# Fitting a nanobody to an acidic helical surface

How can a binder cover nonpolar side chains when carboxylates lie right beside them? Burying the former is favorable, but taking water from the latter costs energy unless a polar partner replaces it. This is the problem posed by a helical site on a histidine kinase from Rhodobacterales.

Target sequence: MIDWNQVDELRSDMGDAFGEVVEVFLQEVDDALLRLSQQEVGPDMAADLHFLKGAALNLGFSSFAALCAEGETLANDGRAEQINLARVLGSYRDSRDAFLSGLARRAA

Starting nanobody (VHH): ELQLVESGGGLVQAGGSLTVSCAASGRGFSISILGWSRQAPGKERELVAVIDHLGSTNYADTVKGRFTISRDNAKNTLYLQMNSLKPEDTAMYYCAARLPWRDDYQYWGQGTQVTVSG

Structure prediction before any mutation:
Amino acid sequence: MIDWNQVDELRSDMGDAFGEVVEVFLQEVDDALLRLSQQEVGPDMAADLHFLKGAALNLGFSSFAALCAEGETLANDGRAEQINLARVLGSYRDSRDAFLSGLARRAA
Amino acid sequence: ELQLVESGGGLVQAGGSLTVSCAASGRGFSISILGWSRQAPGKERELVAVIDHLGSTNYADTVKGRFTISRDNAKNTLYLQMNSLKPEDTAMYYCAARLPWRDDYQYWGQGTQVTVSG
Repeated sequence: MIDWNQVDELRSDMGDAFGEVVEVFLQEVDDALLRLSQQEVGPDMAADLHFLKGAALNLGFSSFAALCAEGETLANDGRAEQINLARVLGSYRDSRDAFLSGLARRAA
Repeated sequence: ELQLVESGGGLVQAGGSLTVSCAASGRGFSISILGWSRQAPGKERELVAVIDHLGSTNYADTVKGRFTISRDNAKNTLYLQMNSLKPEDTAMYYCAARLPWRDDYQYWGQGTQVTVSG
């Protein structure tokens, strides 16, 4: 679900700014998911799914990234109606909760 | 969204100095990797200076020793101090920013023209 080696690498690179990185990341993902939930089903979903995939990979949200990649492929192939948006949103929620819990445990 | 506005360009004699600035508004400046790119007419855009969120810098060989990039996170401002300017430095100078999880620079200013006459 979470690639903690990737998270640890990012934390080392960001230093004291890591908390702001997490805040900005979560906001950007929340905004993109809101856009996805509000737009009509169709190929235009591919752009937000592409962004979500890239952002998720960089912060180690590996399970969420895989679902975003599947959705991007479906949108680009003209099969956007097969995208399971509820599953994408659920995976993000589960990943975010695991990430925040893991950060809190590692800080203690 | 992070918005970037350059200023401080102008006409300067060869051997002179000039500072260009980039004012940022919005969110994410202090965590961003920032850079200055330049483009002369008919040439490809060239990334000349980069500064990361920790203040570590890199320069293109063509400007190393003459240009200094710096950032002031409290003022959301990026600077490029250009010394010993040459006619070859004549270009439109662009401020750029990327978030750590992005592969390329995602925010760009409109540019400020620097013209160096001999």

Residues are numbered sequentially along each chain, without an antibody numbering scheme. All structures are computed, and each binding verdict is a prediction from a modeled interface, not a measurement. Each step edits the reference, meaning the best binder so far.

## The three binding loops

Step 1. His53 in CDR2 and Leu99 in CDR3 have no assignable contacts, because the starting nanobody cannot be placed reliably. Following H53Y and L99G, how does binding compare?

Result: It is predicted to be worse. The placement stays uncertain, so contacts offer no explanation.

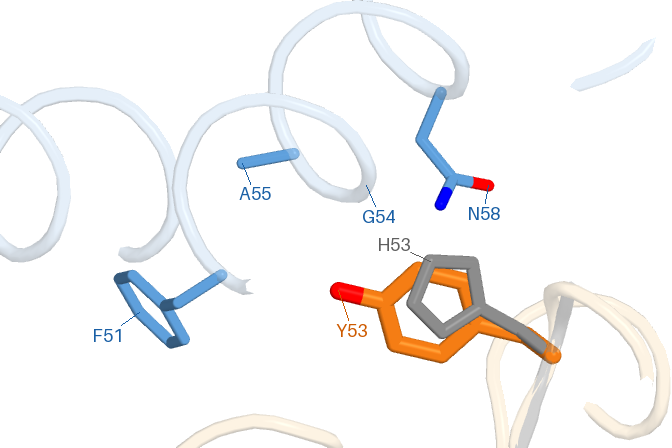
H53Y near target Phe51 and Asn58, with the old binder laid onto the new pose, the old side chain gray, the new orange and target residues blue. In every panel, a dashed line is a polar contact in that particular model; the text goes by what most predictions agree on, which may be fewer bonds.

Step 2. Leu54 in CDR2 and Asp104 in CDR3 also lack known partners. Is the L54S, D104Y variant an improvement?

Result: No, it is predicted to be on par, still without a settled position.

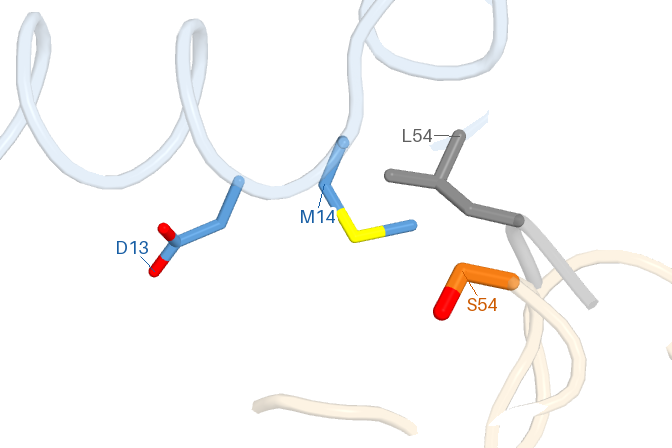
L54S beside target Asp13 and Met14.

Step 3. Arg27 in CDR1 has no defined contact either. Might R27W be expected to bind more poorly?

Result: Yes, poorer binding is expected, with no dependable structure to show why.

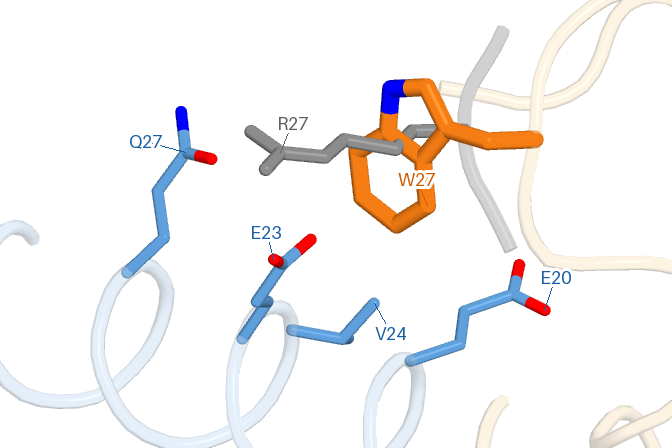
R27W near target Glu20, Glu23 and Val24.

Step 4. L99Y and D103E alter CDR3 residues whose partners are unresolved. How does binding compare?

Result: It is predicted to be better, and this becomes the reference. A defined interface appears: Tyr99 rests against target Val24 and Glu28, and Glu103 hydrogen-bonds to target His50. Either the ring or the longer acid's reach could be responsible.

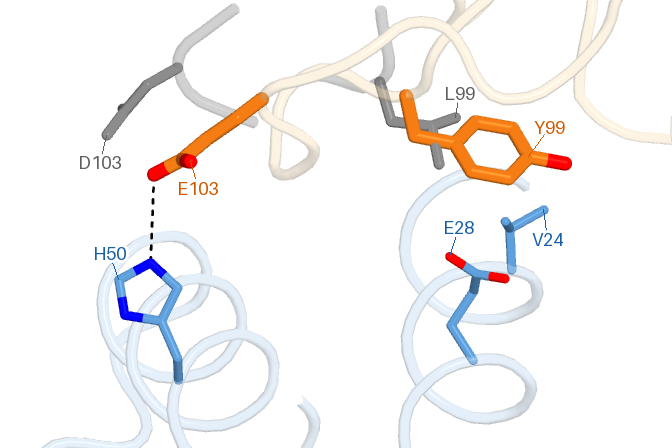
L99Y and D103E with target Val24, Glu28 and His50.

## The acidic rim and the nonpolar center

Step 5. The binder's Ser30 hydrogen-bonds to target Glu20, and its Leu54 lies against target Asp13. Is S30A with L54K an improvement?

Result: Yes, a predicted improvement, and both edits carry forward. Ala30 only grazes Glu20, and binder Ile31 leaves target Met14, but Lys54 keeps the packing on Asp13 and adds a salt bridge. That charge pair plausibly outweighs the lost hydrogen bond.

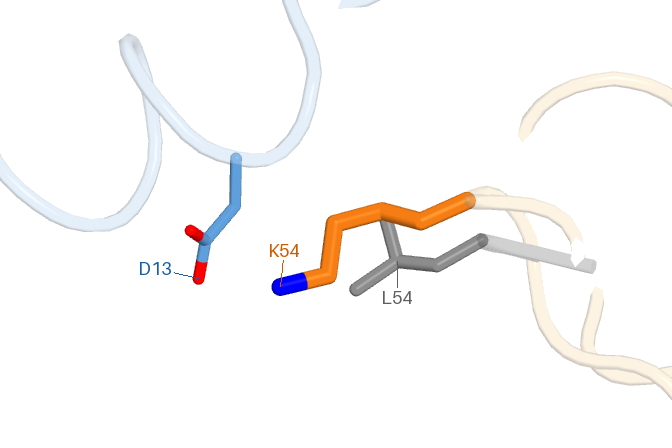
L54K beside target Asp13.

Step 6. Trp101 in CDR3 spreads over target Val21, Val24, Phe25, Phe51, Ala55 and Asn58. Might W101I bind more poorly?

Result: Yes, far poorer binding is expected. The binder loses its defined position, probably because a small, branched side chain cannot cover what the broad indole does.

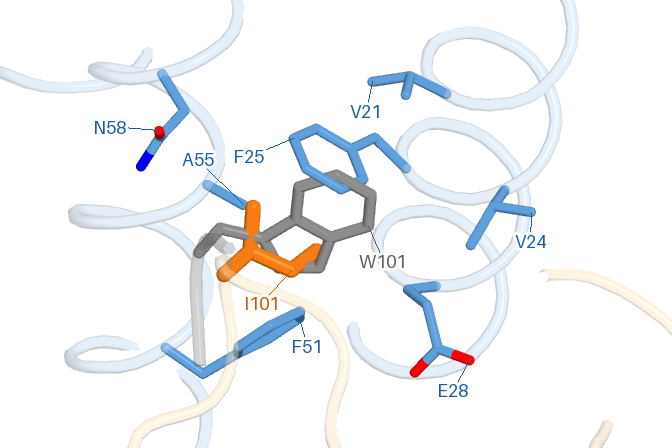
W101I among target Val21, Phe25, Phe51 and Ala55.

Step 7. In CDR1, Arg27 lies along target Glu20 and Val24, and the Gly28 backbone hydrogen-bonds to Glu20. Following R27Y and G28R, how does the binder compare?

Result: It is predicted to bind worse. Arg28 packs and forms a salt bridge with Glu20, but Tyr27 finds no lasting partner. Moving the positive charge along the loop apparently fails to replace the original arrangement.

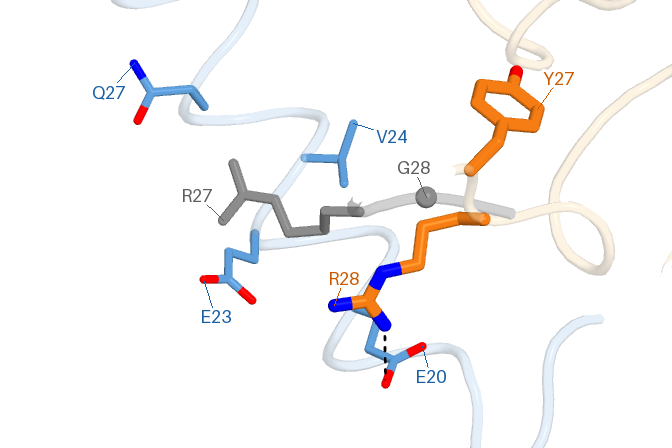
R27Y and G28R near target Glu20, Glu23 and Val24.

Step 8. Binder Arg27 and Tyr99 both touch target Val24, and reach target Glu20 and Glu28 respectively. Is R27H with Y99A an improvement?

Result: No, it is a large predicted setback, with no reliable placement. Shortening both side chains may uncover Val24, though their effects cannot be separated.

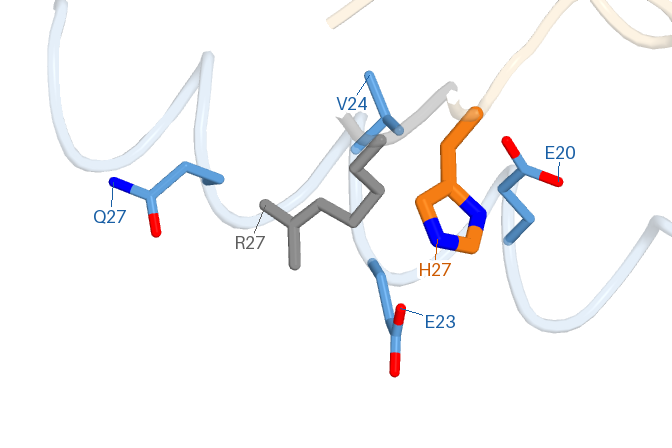
R27H near target Glu20, Glu23 and Val24.

Step 9. Binder Gly28 bonds through its backbone to target Glu20, while Ile31 in the same loop meets target Glu20, Val21 and Val24. Might G28N with I31R weaken binding?

Result: Yes, much weaker binding is expected, and the complex becomes uncertain. The loop may need glycine's flexibility, or arginine's charge may sit badly beside the valines.

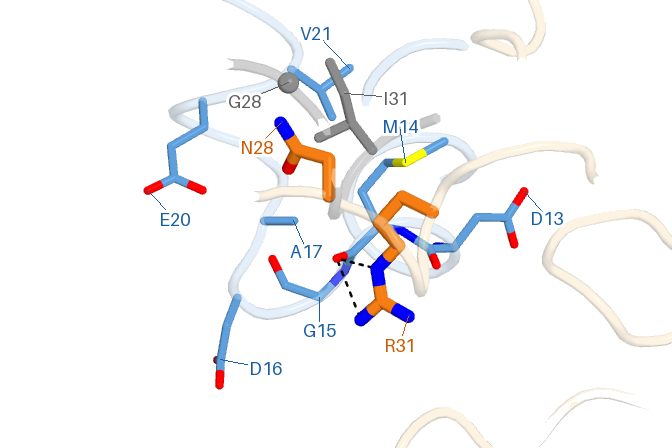
G28N and I31R near target Met14, Glu20 and Val21.

Step 10. G28Y replaces that same glycine at target Glu20, and Y99H changes the ring lying on target Val24 and Glu28. How does binding compare?

Result: It is predicted to be far worse, and no contacts can be trusted. Bulk at position 28 could distort CDR1, although histidine may also contribute.

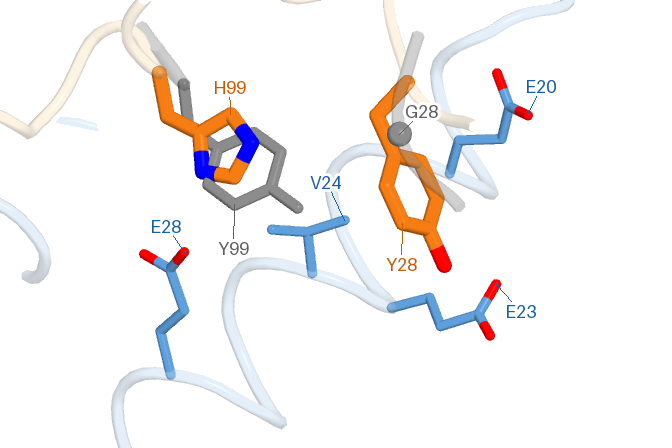
G28Y and Y99H with target Glu20, Val24 and Glu28.

## CDR3 around target Phe51 and Glu28

Step 11. Binder Trp101 covers the nonpolar center, while its neighbor Arg102 forms a salt bridge with target Glu28 and leans on target Phe51. Is W101I with R102Y an improvement?

Result: No, predicted binding falls sharply, with no clear pose. W101I does this alone, so we learn only that tyrosine fails to rescue it.

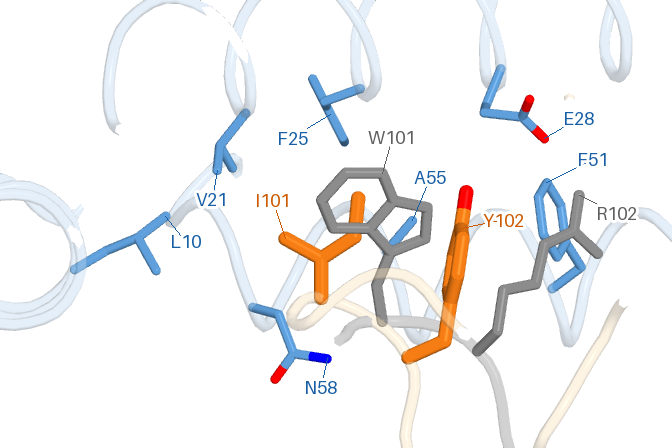
W101I and R102Y near target Phe25, Glu28 and Phe51.

Step 12. W101M replaces the central indole, and E103Q changes a binder residue that now only brushes target His50. Might this pair bind more poorly?

Result: Yes, poorer binding is expected. Met101 touches target Phe25, Phe51, Gly54 and Ala55 but misses the valines and Asn58, while Gln103 still brushes His50. Binder Ile31 trades target Glu20 for Met14 and Phe25. Reduced coverage by methionine seems the likelier cause.

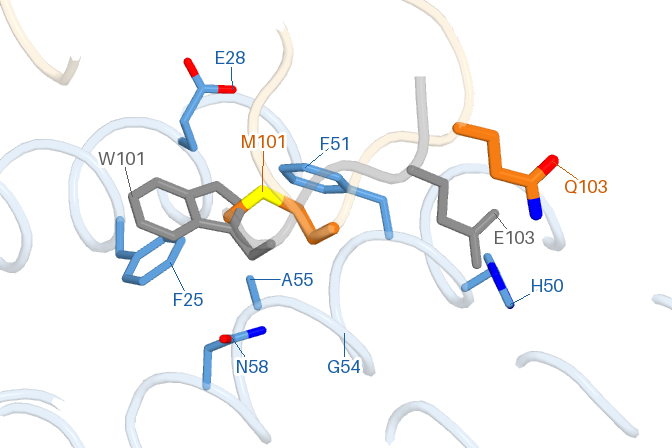
W101M and E103Q with target Phe25, His50 and Phe51.

Step 13. Binder Tyr99 rests on target Val24 and Glu28. Following Y99S, how does binding compare?

Result: It is predicted to be comparable, so tyrosine stays. Binder Ser99 and Gln106 hydrogen-bond to Glu28, while its Ile31 gains target Met14 and its Trp101 gains target Leu59. These additions may offset the missing ring.

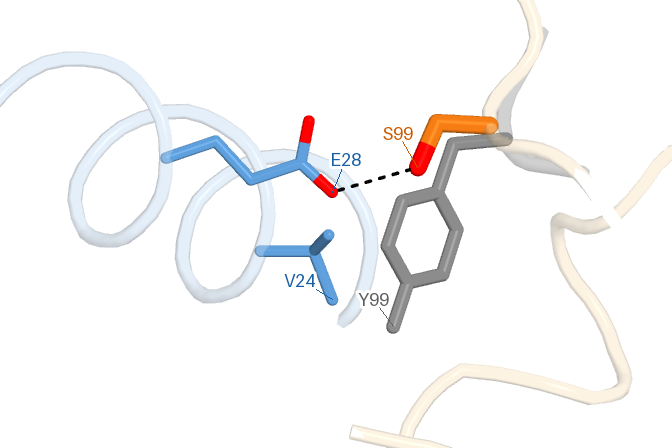
Y99S beside target Val24 and Glu28.

Step 14. Tyr107, at the end of CDR3, scarcely reaches target Glu28. Is Y107P an improvement?

Result: No, it is predicted to be on par and is not kept. Pro107 has no consistent contact, and binder Ile31 picks up target Met14. Position 107 appears peripheral.

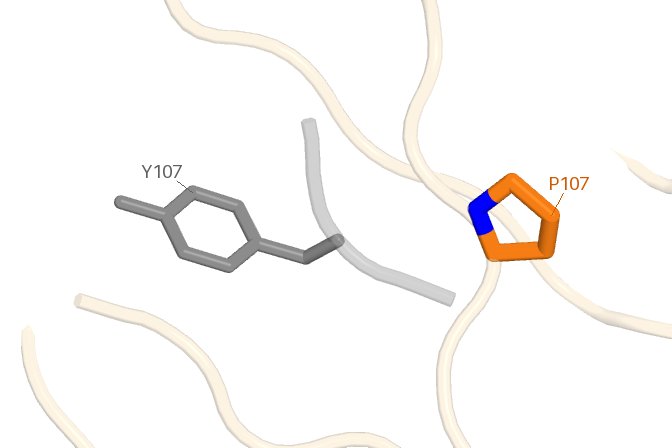
Y107P, with the old binder laid onto the new pose and no target residue near enough to draw.

Step 15. Binder Lys54 pairs with target Asp13, and binder Tyr99 covers target Val24 and Glu28. Might K54L with Y99L bind more poorly?

Result: Yes, a large loss is expected, and the placement becomes unreliable. Both restored leucines would face acids without any polar group to offer, which may explain the loss.

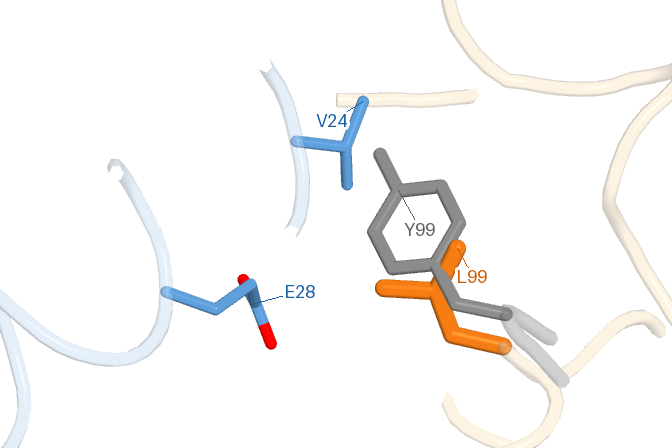
Y99L beside target Val24 and Glu28.

Step 16. Binder Arg102 engages target Glu28 and Phe51. Following R102K, how does binding compare?

Result: It is predicted to be far worse, with no settled pose. Charge alone seems insufficient: arginine's flat guanidinium can bond to a carboxylate while lying against a ring, which lysine does less well.

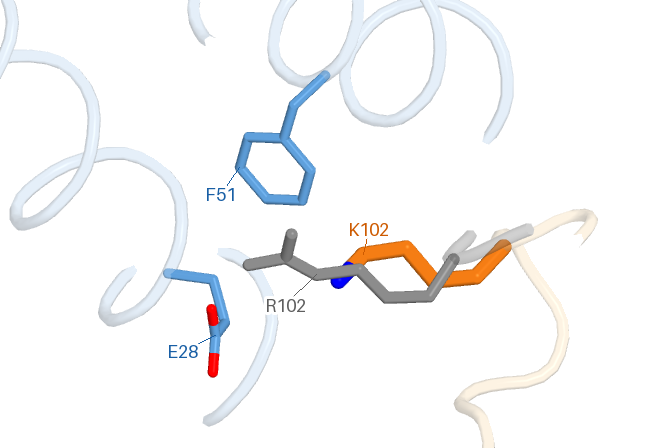
R102K with target Glu28 and Phe51.

## The surface around target Met14 and Val21

Step 17. Binder Ile31 sits on target Glu20, Val21 and Val24, and binder Arg102 spans target Glu28 and Phe51. Is I31Y with R102V an improvement?

Result: No, it is a major predicted decline, leaving contacts undefined. Valine cannot form the salt bridge, and tyrosine may crowd the helix.

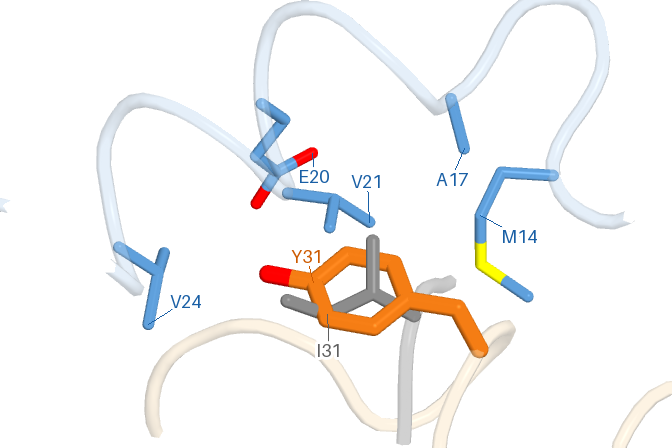
I31Y near target Met14, Val21 and Val24.

Step 18. Binder Pro100 skims target Met14 and Asn58, next to Trp101 on the nonpolar center. Might P100Y with W101L bind more poorly?

Result: No, similar binding is expected, and the reference stands. Tyr100 packs against target Met14, Phe25 and Asn58, hydrogen-bonding to the last, while Leu101 retains Phe25, Ala55 and Asn58. Packing also shifts at binder Ile31, Lys54 and Tyr99. The new ring may compensate for the lost indole.

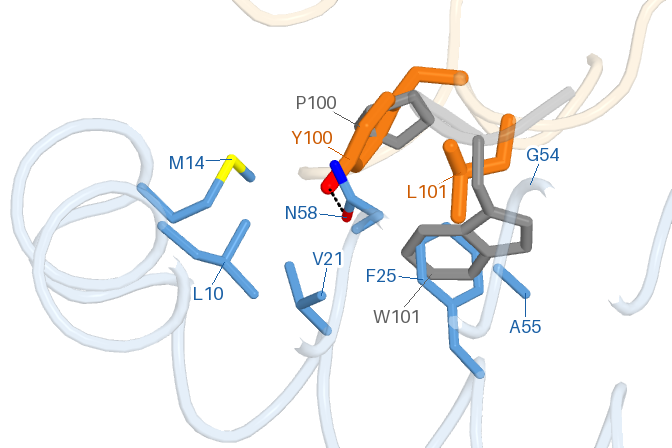
P100Y and W101L among target Met14, Phe25 and Asn58.

Step 19. Binder Pro100 still makes only glancing contact with target Met14 and Asn58. Following P100F, how does binding compare?

Result: It is predicted to be far better, and this becomes the reference. Phe100 nestles against target Leu10, Val21, Asn58 and Leu59, while binder Trp101 gives up Val21. Binder Ile31 gains target Met14, and binder Glu103 packs against target His50. The phenyl ring probably fills nonpolar space that proline leaves open.

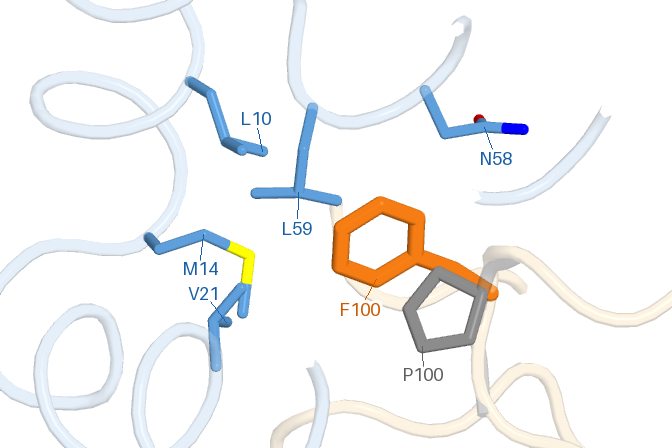
P100F among target Leu10, Val21, Asn58 and Leu59.

## The whole interface

The best design carries S30A, L54K, L99Y, P100F and D103E. It has a confidently modeled interface and is predicted to bind far better than the start.

Final sequence: ELQLVESGGGLVQAGGSLTVSCAASGRGFAISILGWSRQAPGKERELVAVIDHKGSTNYADTVKGRFTISRDNAKNTLYLQMNSLKPEDTAMYYCAARYFWREDYQYWGQGTQVTVSG

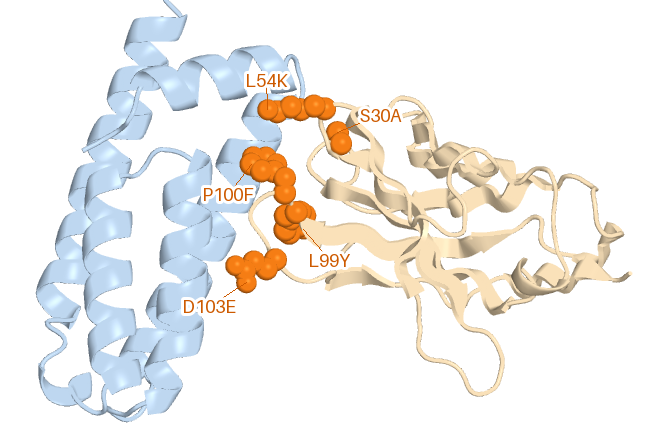
The final complex, with the target pale blue, the binder pale orange and side chains that differ from the start as orange spheres.

At the center, the predictions favor adjacent aromatics in CDR3: Phe100 toward target Leu10 and Leu59, and Trp101 over target Phe25 and Phe51. Ile31 in CDR1 extends this nonpolar cover.

Around them, they favor partners for the target's acids: binder Arg102 for Glu28, Lys54 for Asp13, Arg27 for Glu20 and Glu23, and the Gly28 backbone for Glu20. Binder position 99 accepts tyrosine or serine, both hydroxyl-bearing, and Glu103 offers a hydrogen bond to target His50.

The clearest things to avoid are isoleucine at 101 and lysine at 102. Paired edits also argue, less directly, against replacing binder Arg27, Gly28 or Ile31, and against shrinking Trp101 without adding a ring beside it.